# Shaping a minibinder against a bacterial nucleoside deaminase

An arginine stood out from the first helix of our target, a bacterial nucleoside deaminase, offering a charged tip for salt bridges and a long stem to pack against. A 90-residue minibinder lay across that helix. Nothing was measured in a lab: the structures were computed, and every outcome was judged by a prediction model's score for the interface.

The target: MQEQEHIRLLRHAVQLAHDNRLRGGRPFGALLAREGQILSTGVNEIVQSHDPSAHAEMQALRAGTRAQANASLAGCTIYASGHPCPMCLAALVMAGAEQVFFAFDNADAQPYGLSSEGAYQRLRMPLQPPPLPLTRLDTGITAAQLYGNVPWA

The starting binder: GEFEKIAKEFLKGVDPNDPKFLEPVDKLFEVAEKLGRENFKLAVELLHKFLDKNEKNPEKKEFLKLIIEPEGKTMEEAEEEKEAEEEDSQ

A model of the two together, with the target as the first chain:
């Protein structure tokens, strides 16, 4: 697939994250795709479900593997609005995911209190090298446009 | 015209709350490019009109209006890169 097709799918993940924020959820969205076709989607549901593992990537993984009745993500690409946390990255590795694209890294998320860098540090997981291909792409959407600013004034 | 008829068909039954909303949007711009780039402006206008009618949340509507236009900015960047690469290969 060309980079532009990856960017389009990543913009889809960012749009899901934004919609979730408007509904009171955490601003994280993800797609599971194979050969450019969306198999499943997910948004962060921690607020809604009180499940601390309900990250967008986990939700997309669960929906996709259930729909195919198969736990393998072989040949699948994940598009995540933010850099995956250690839990999500581990799950994607164990499922055999081919690669991950993401829009906003931990530095982008840090001013909003949404960085997962602290979890990497506490788990002593190196950020580099990643355990599978993990690539940031510029969608043209800013962190402020997704994460918002101060609460409504 | 032909494009406007196609656009109405592509948007028929489309819901901005669908997680896959951007798929018919992308296909609409593919058709616009195939029939002639003058249809890009019309596609944006039709999509804005569609969103004005079908999405009531103003913040969501404005965000959707922002992201349905990646072709304009992205195409300018791609043309600039293509021109630079052609100059370098001379």
């Amino acid at each position: 697939m060309q980079e532009q097709e990856h960017i389009r799918l990543l913009r889809h993940a960012v749009q899901l994250a934004h919609d979730n924020r408007l509904r009171g959820g955490r601003p994280f969205g993800a797609l599971l795709a194979r050969e450019g076709q969306i198999l499943s989607t997910g948004v962060n549901e921690i607020v809604q479900s009180h499940d601390p593992s309900a990250h967008a990537e986990m939700q997309a993984l669960r929906a996709g593997t259930r729909a195919q009745a198969n736990a393998s993500l072989a040949g699948c690409t994940i598009y995540a609005s933010g850099h995956p946390c250690p839990m999500c990255l581990a799950a994607l590795v164990m499922a055999g995911a081919e690669q991950v694209f993401f829009a906003f890294d931990n530095a982008d998320a840090q001013p909003y209190g949404l960085s997962s860098e602290g979890a990497y540090q506490r788990l002593r997981m190196p950020l580099q090298p990643p355990p599978l291909p993990l690539t940031r792409l510029d969608t043209g959407i800013t962190a402020a446009q997704l994460y918002g600013n101060v609460p409504w004034a | 015209g032909e494009f406007e008829k196609i656009a109405k068909e592509f948007l028929k039954g489309v819901d901005p709350n669908d997680p896959k909303f951007l798929e018919p949007v992308d296909k609409l711009f593919e058709v616009a490019e195939k029939l002639g780039r003058e249809n890009f402006k019309l596609a944006v206008e039709l999509l804005h009109k569609f969103l004005d009618k079908n999405e009531k949340n103003p913040e969501k509507k404005e965000f959707l209006k922002l992201i349905i236009e990646p072709e304009g900015k992205t195409m300018e960047e791609a043309e600039e890169e293509k021109e630079a690469e052609e100059e370098d290969s001379q």

That arginine was the target's R8, followed along the helix by R11, H12, Q15 and D19. The binder approached mainly through its helices 2 and 4. Each candidate carried mutations in the binder and was compared with the template, the best design up to that point.

## Helix 2 and the charged end of the site

The first candidate was E23R/E30D. In helix 2, E23 rested on the target's I38, and E30 only grazed R8. Predicted affinity was higher, and this became the template. R23 formed a salt bridge with the target's E5 and packed on L9 and I38, while D30 bridged to R8. Both pairings matched opposite charges, though neither mutation could be credited alone.

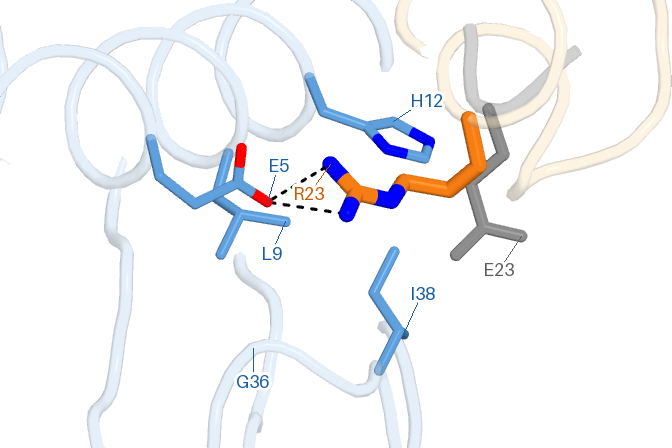
E23R near the target's E5, L9, H12, G36 and I38, with the old side chain gray, the new one orange and target residues blue. In every panel, a dashed line is a polar contact in that particular model; the text counts only contacts that most of the models share.

## Helix 4 and the patch around I141

Next came L66I, at a helix 4 leucine that lay against the target's I141 and Q145. It was inferior by the score. I66 only brushed those residues and R11, and R23 lost its bridge to E5, although minor contacts appeared elsewhere. Isoleucine branches closer to the backbone, so it probably filled this spot less well.

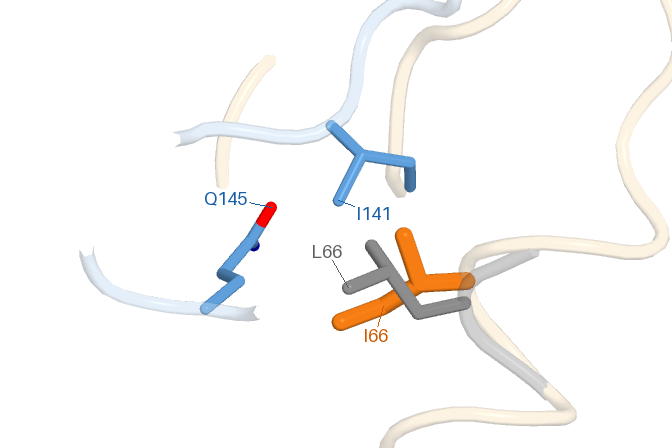
L66I beside the target's I141 and Q145.

L66I/I67F paired that mutation with one next door. I67 packed on the target's R11, V14, Q15 and I141, and had a backbone hydrogen bond with R11. Predicted affinity was far lower, and the model could not place the binder with confidence. Since L66I alone had cost less, the phenylalanine likely added damage, perhaps by crowding an enclosed position.

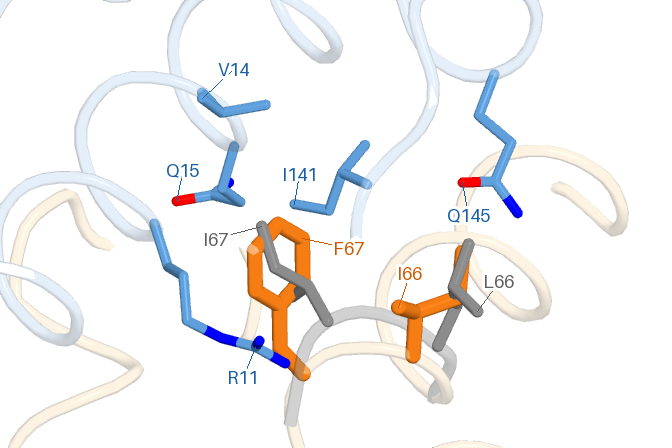
L66I/I67F among the target's R11, V14, Q15, I141 and Q145.

## The middle of the site and its flanks

K20D/L22I altered the start of helix 2, where K20 leaned on the target's I38 and L22 on H12 and Q15. The score favored the template. The binder shifted: D20 barely reached H12 and T41, I22 kept H12 but not Q15, and R23 and I67 lost contacts too. Either the shorter side chain at 20 or the different branching at 22 might have disturbed the fit.

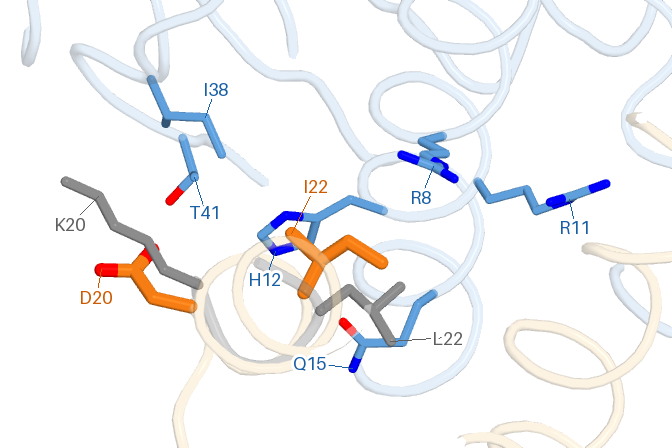
K20D/L22I with the target's R8, R11, H12, Q15, I38 and T41.

D26E lengthened an aspartate that both packed on the target's R8 and formed a salt bridge with it. Predicted affinity came out lower. E26 still touched R8, but the bridge was gone. The charge had not changed, so the extra carbon probably put the carboxylate out of position.

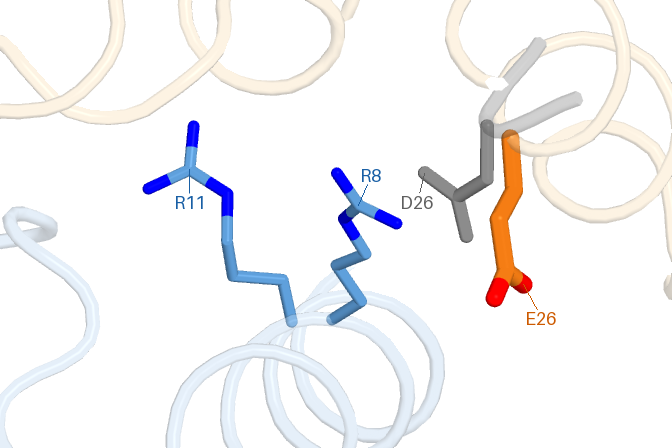
D26E near the target's R8 and R11.

R23Y/K60S involved both helices. R23 bridged to the target's E5 and packed on L9 and I38; K60 bridged to D19 and packed on the target's L22. This candidate was far inferior by the score. In a shifted pose, Y23 lay on H12 and I38, and S60 hardly touched H18 and L22. Both bridges vanished, as did the one from D30 to R8. Lost charge pairing was a plausible cause, but the two mutations could not be separated.

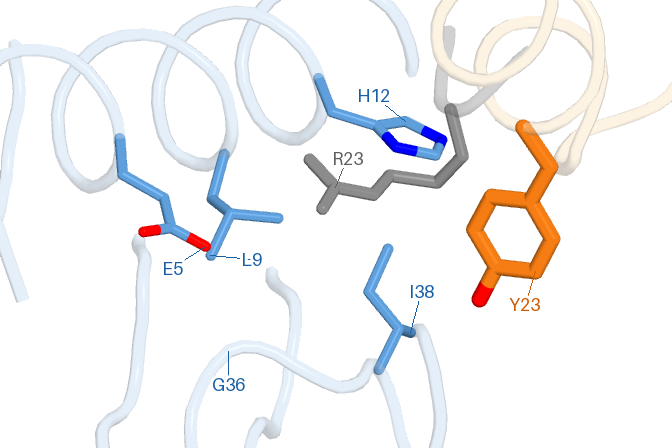
R23Y facing the target's E5, L9, H12, G36 and I38.

With P24V/E80K, we came to residues in helices 2 and 4 that had no steady contact with the target. Predicted affinity was higher, and both mutations entered the template. The new side chains made no steady contact either. Elsewhere, the binder's E71 gained a salt bridge with R8, while the R23 bridge to E5 and the I67 hydrogen bond to R11 disappeared. The effect was presumably indirect, through helix shape or overall charge; the contacts did not settle it.

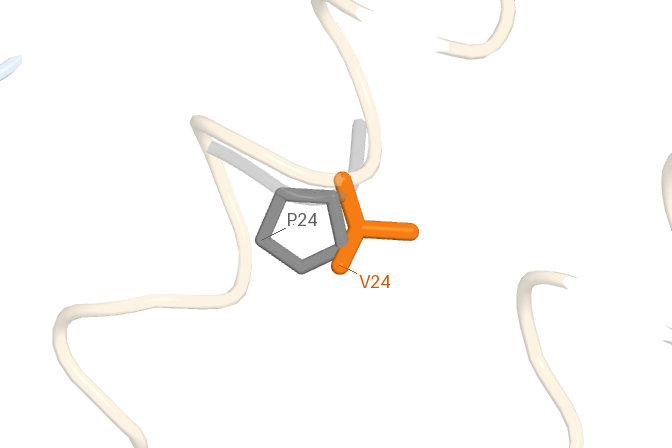
P24V, with no target residue near enough to be drawn.

D30K/K60Y changed the binder's salt bridge partners for the target's R8 and D19, respectively. By the score it fell far below the template, and no reliable pose emerged. Lysine at 30 would set a positive charge beside an arginine, and tyrosine at 60 could not offer D19 an opposite charge. Either might have been enough.

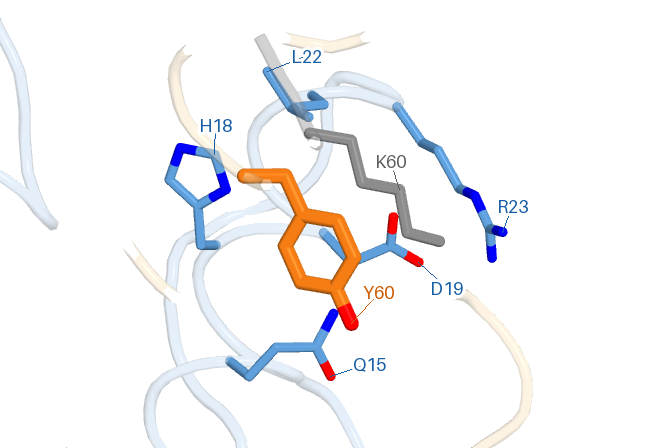
K60Y, laid onto the template's pose, near the target's Q15, H18, D19, L22 and R23.

## Around R8 and R11

F29L concerned a helix 2 phenylalanine that only skimmed the target's R8. The candidate had lower predicted affinity. L29 made no steady target contact, and both D26 and E71 lost their bridges to R8. The ring may therefore have supported the arrangement around that arginine, despite touching it so lightly.

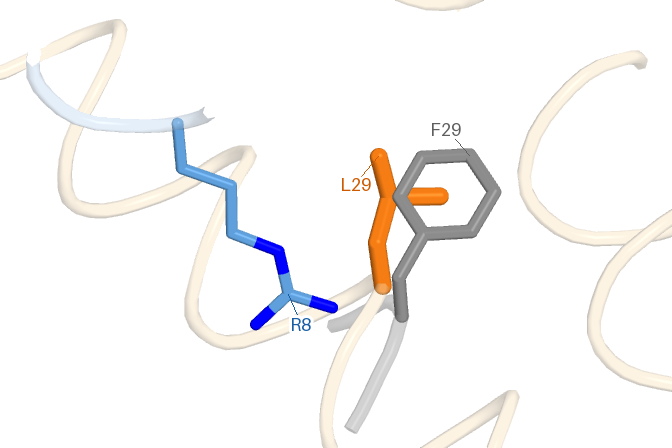
F29L beside the target's R8.

P70A replaced a proline within helix 4 that had faint contact with the target's R11 and T139. It was far superior by the score and became the template. A70 packed on R11 and made a backbone hydrogen bond with it. The binder's T74 also hydrogen-bonded to R11, E71 packed on R8, and D26 gained a backbone hydrogen bond with R8. Proline disrupts a helix's hydrogen bonding, so alanine likely let this stretch settle against the arginines.

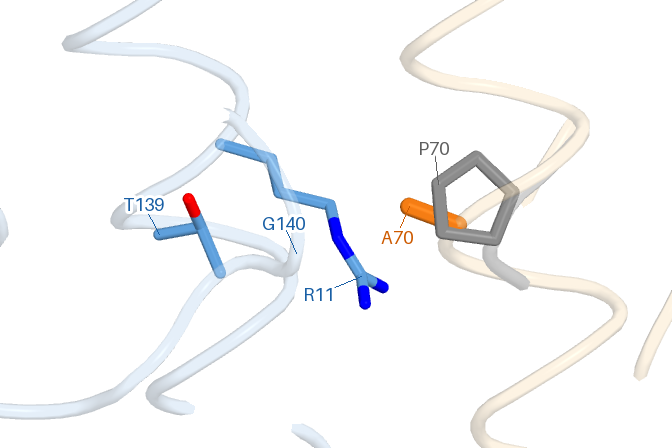
P70A near the target's R11, T139 and G140.

## Q15 and its neighbors along the helix

L64E put an acid in place of a helix 4 leucine that packed on the target's Q15. Predicted affinity was much lower, with no confident placement of the binder. Glutamine is polar at its tip, but its stem can support nonpolar packing. A charge here probably gave up that packing and was costly to shield from water.

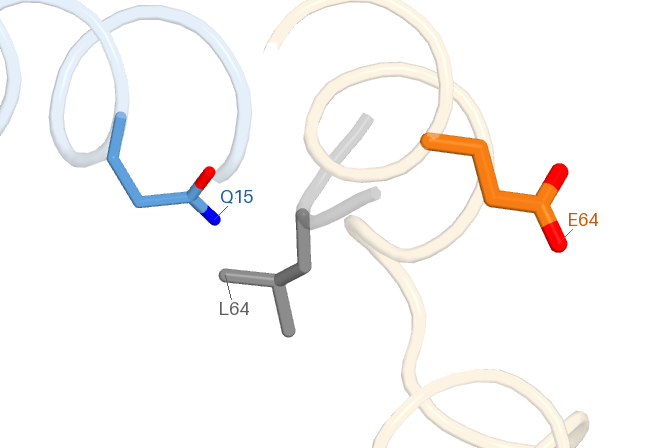
L64E, laid onto the template's pose, beside the target's Q15.

D26S/L64K tried the opposite charge at the leucine facing Q15. It also replaced D26, which met the target's R8 through packing, a salt bridge and a backbone hydrogen bond. The score put it far behind the template, again without a trustworthy pose. Serine could not keep the bridge, and lysine may have suited position 64 as poorly as glutamate, though each one's share was unknown.

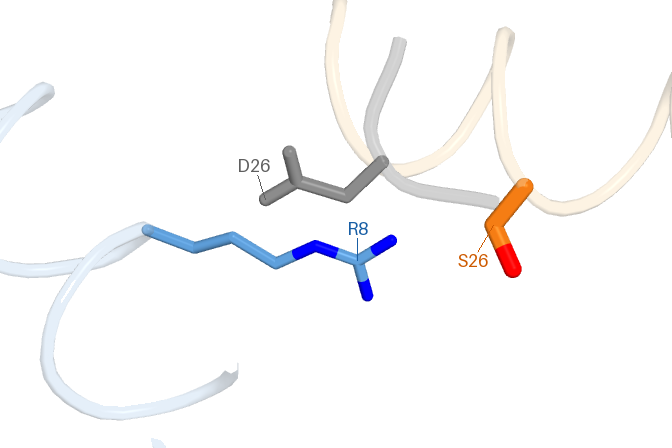
D26S, laid onto the template's pose, beside the target's R8.

In L22M/E71W, the binder's L22 had been packing on H12 and Q15, while E71 packed on R8 and bridged to both R8 and R11. The pair proved far inferior by the score. M22 kept the leucine's partners. W71 lay on R8 without either bridge, and D26 lost its backbone hydrogen bond. That pointed toward the missing acid, although the methionine was not tested alone.

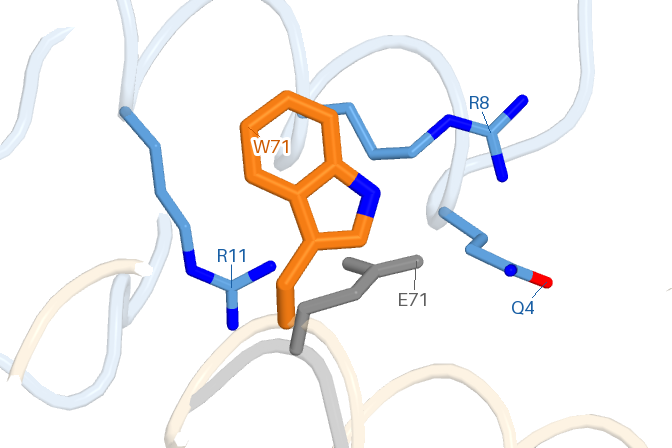
E71W near the target's Q4, R8 and R11.

L22Y/L66F brought aromatic rings to two binder leucines, L22 on the target's H12 and Q15, and L66 on Q145. A large drop in predicted affinity followed. Y22 kept H12 but traded Q15 for I38. F66 reached G140, I141 and Q145, while the binder's F63 lost V14. The rings found new neighbors, but one or both may have displaced better-fitting contacts.

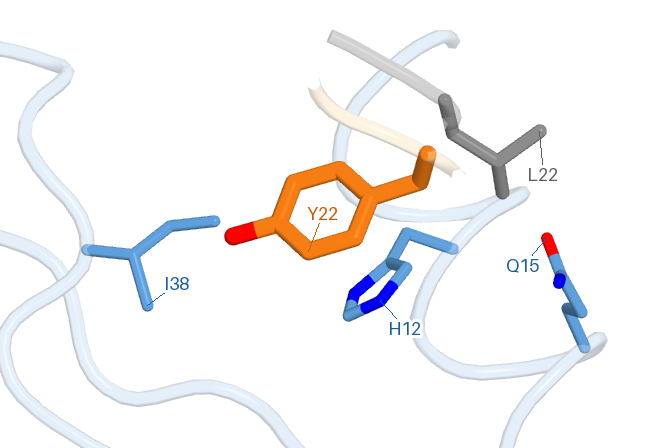
L22Y among the target's H12, Q15 and I38.

## The rim near I38

R23Q removed the charge from an arginine that now only brushed the target's L9, G36 and I38. The score was about level, and the template stayed. Q23 retained just a light touch on I38. With the E5 bridge already gone, this position apparently contributed little.

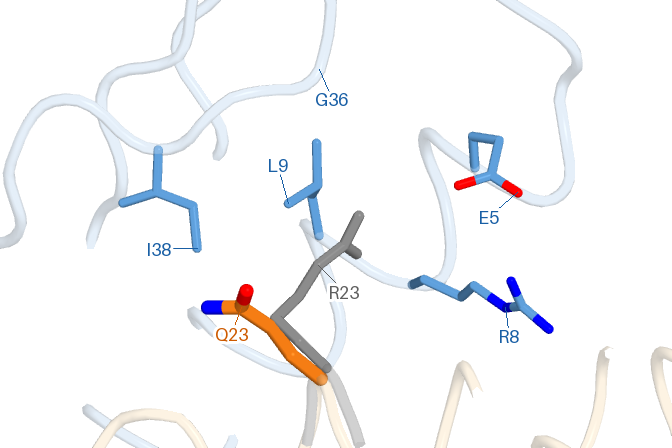
R23Q near the target's E5, R8, L9, G36 and I38.

P19L changed a proline in the loop before helix 2, which had no steady target contact in the template. Predicted affinity was essentially unchanged, so the mutation was not kept. L19 packed on the target's H12 and T41, and R23 settled on I38. Added contact at this rim seemed to bring no net benefit.

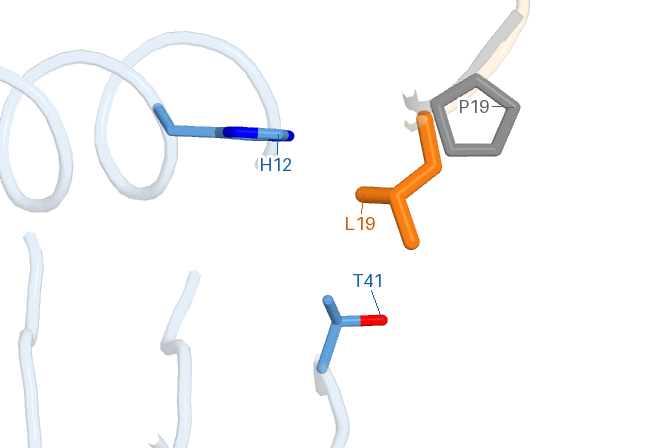
P19L beside the target's H12 and T41.

## What this target wants

The best design carried E23R/P24V/E30D/P70A/E80K. It was far superior to the start by the score, and its interface was predicted with confidence.

Its sequence: GEFEKIAKEFLKGVDPNDPKFLRVVDKLFDVAEKLGRENFKLAVELLHKFLDKNEKNPEKKEFLKLIIEAEGKTMEEAEKEKEAEEEDSQ

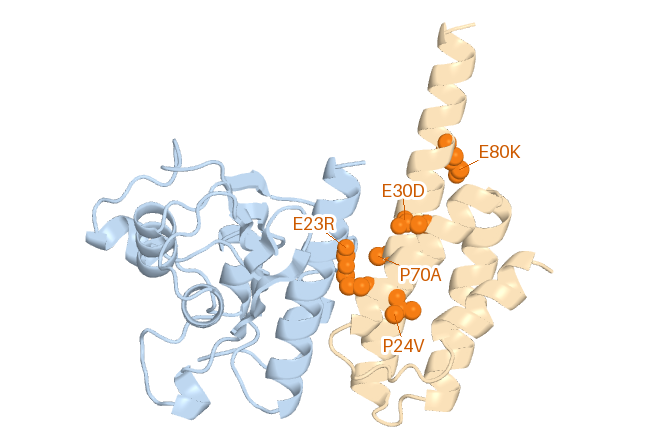
The final complex, with the target pale blue, the binder pale orange and side chains that differ from the start as orange spheres.

The predictions favored acids around the target's arginines: binder D26 and D30 for R8, and E71 for both R8 and R11. Length mattered at 26, where aspartate was preferred to glutamate. Alanine at 70 gave the clearest single gain, with A70 and T74 hydrogen-bonding to R11, and phenylalanine at 29 appeared to support the R8 contacts. Farther along, the binder's K60 supplied a positive partner for D19.

Between these charges, the predictions favored closely fitted nonpolar side chains: binder L22 on H12 and Q15, L64 on Q15, L66 on Q145, and I67 on R11 and I141. F63, never mutated, covered V14, H18, I141, Q145 and L146. Binder positions 19 and 23 tolerated leucine and glutamine, respectively.

The predictions argued against proline at 70, charge at 64 and isoleucine at 66. On the weaker evidence of paired mutations, they also disfavored aromatic rings at 22, 66 and 67, and giving up the charges that faced R8, R11 and D19.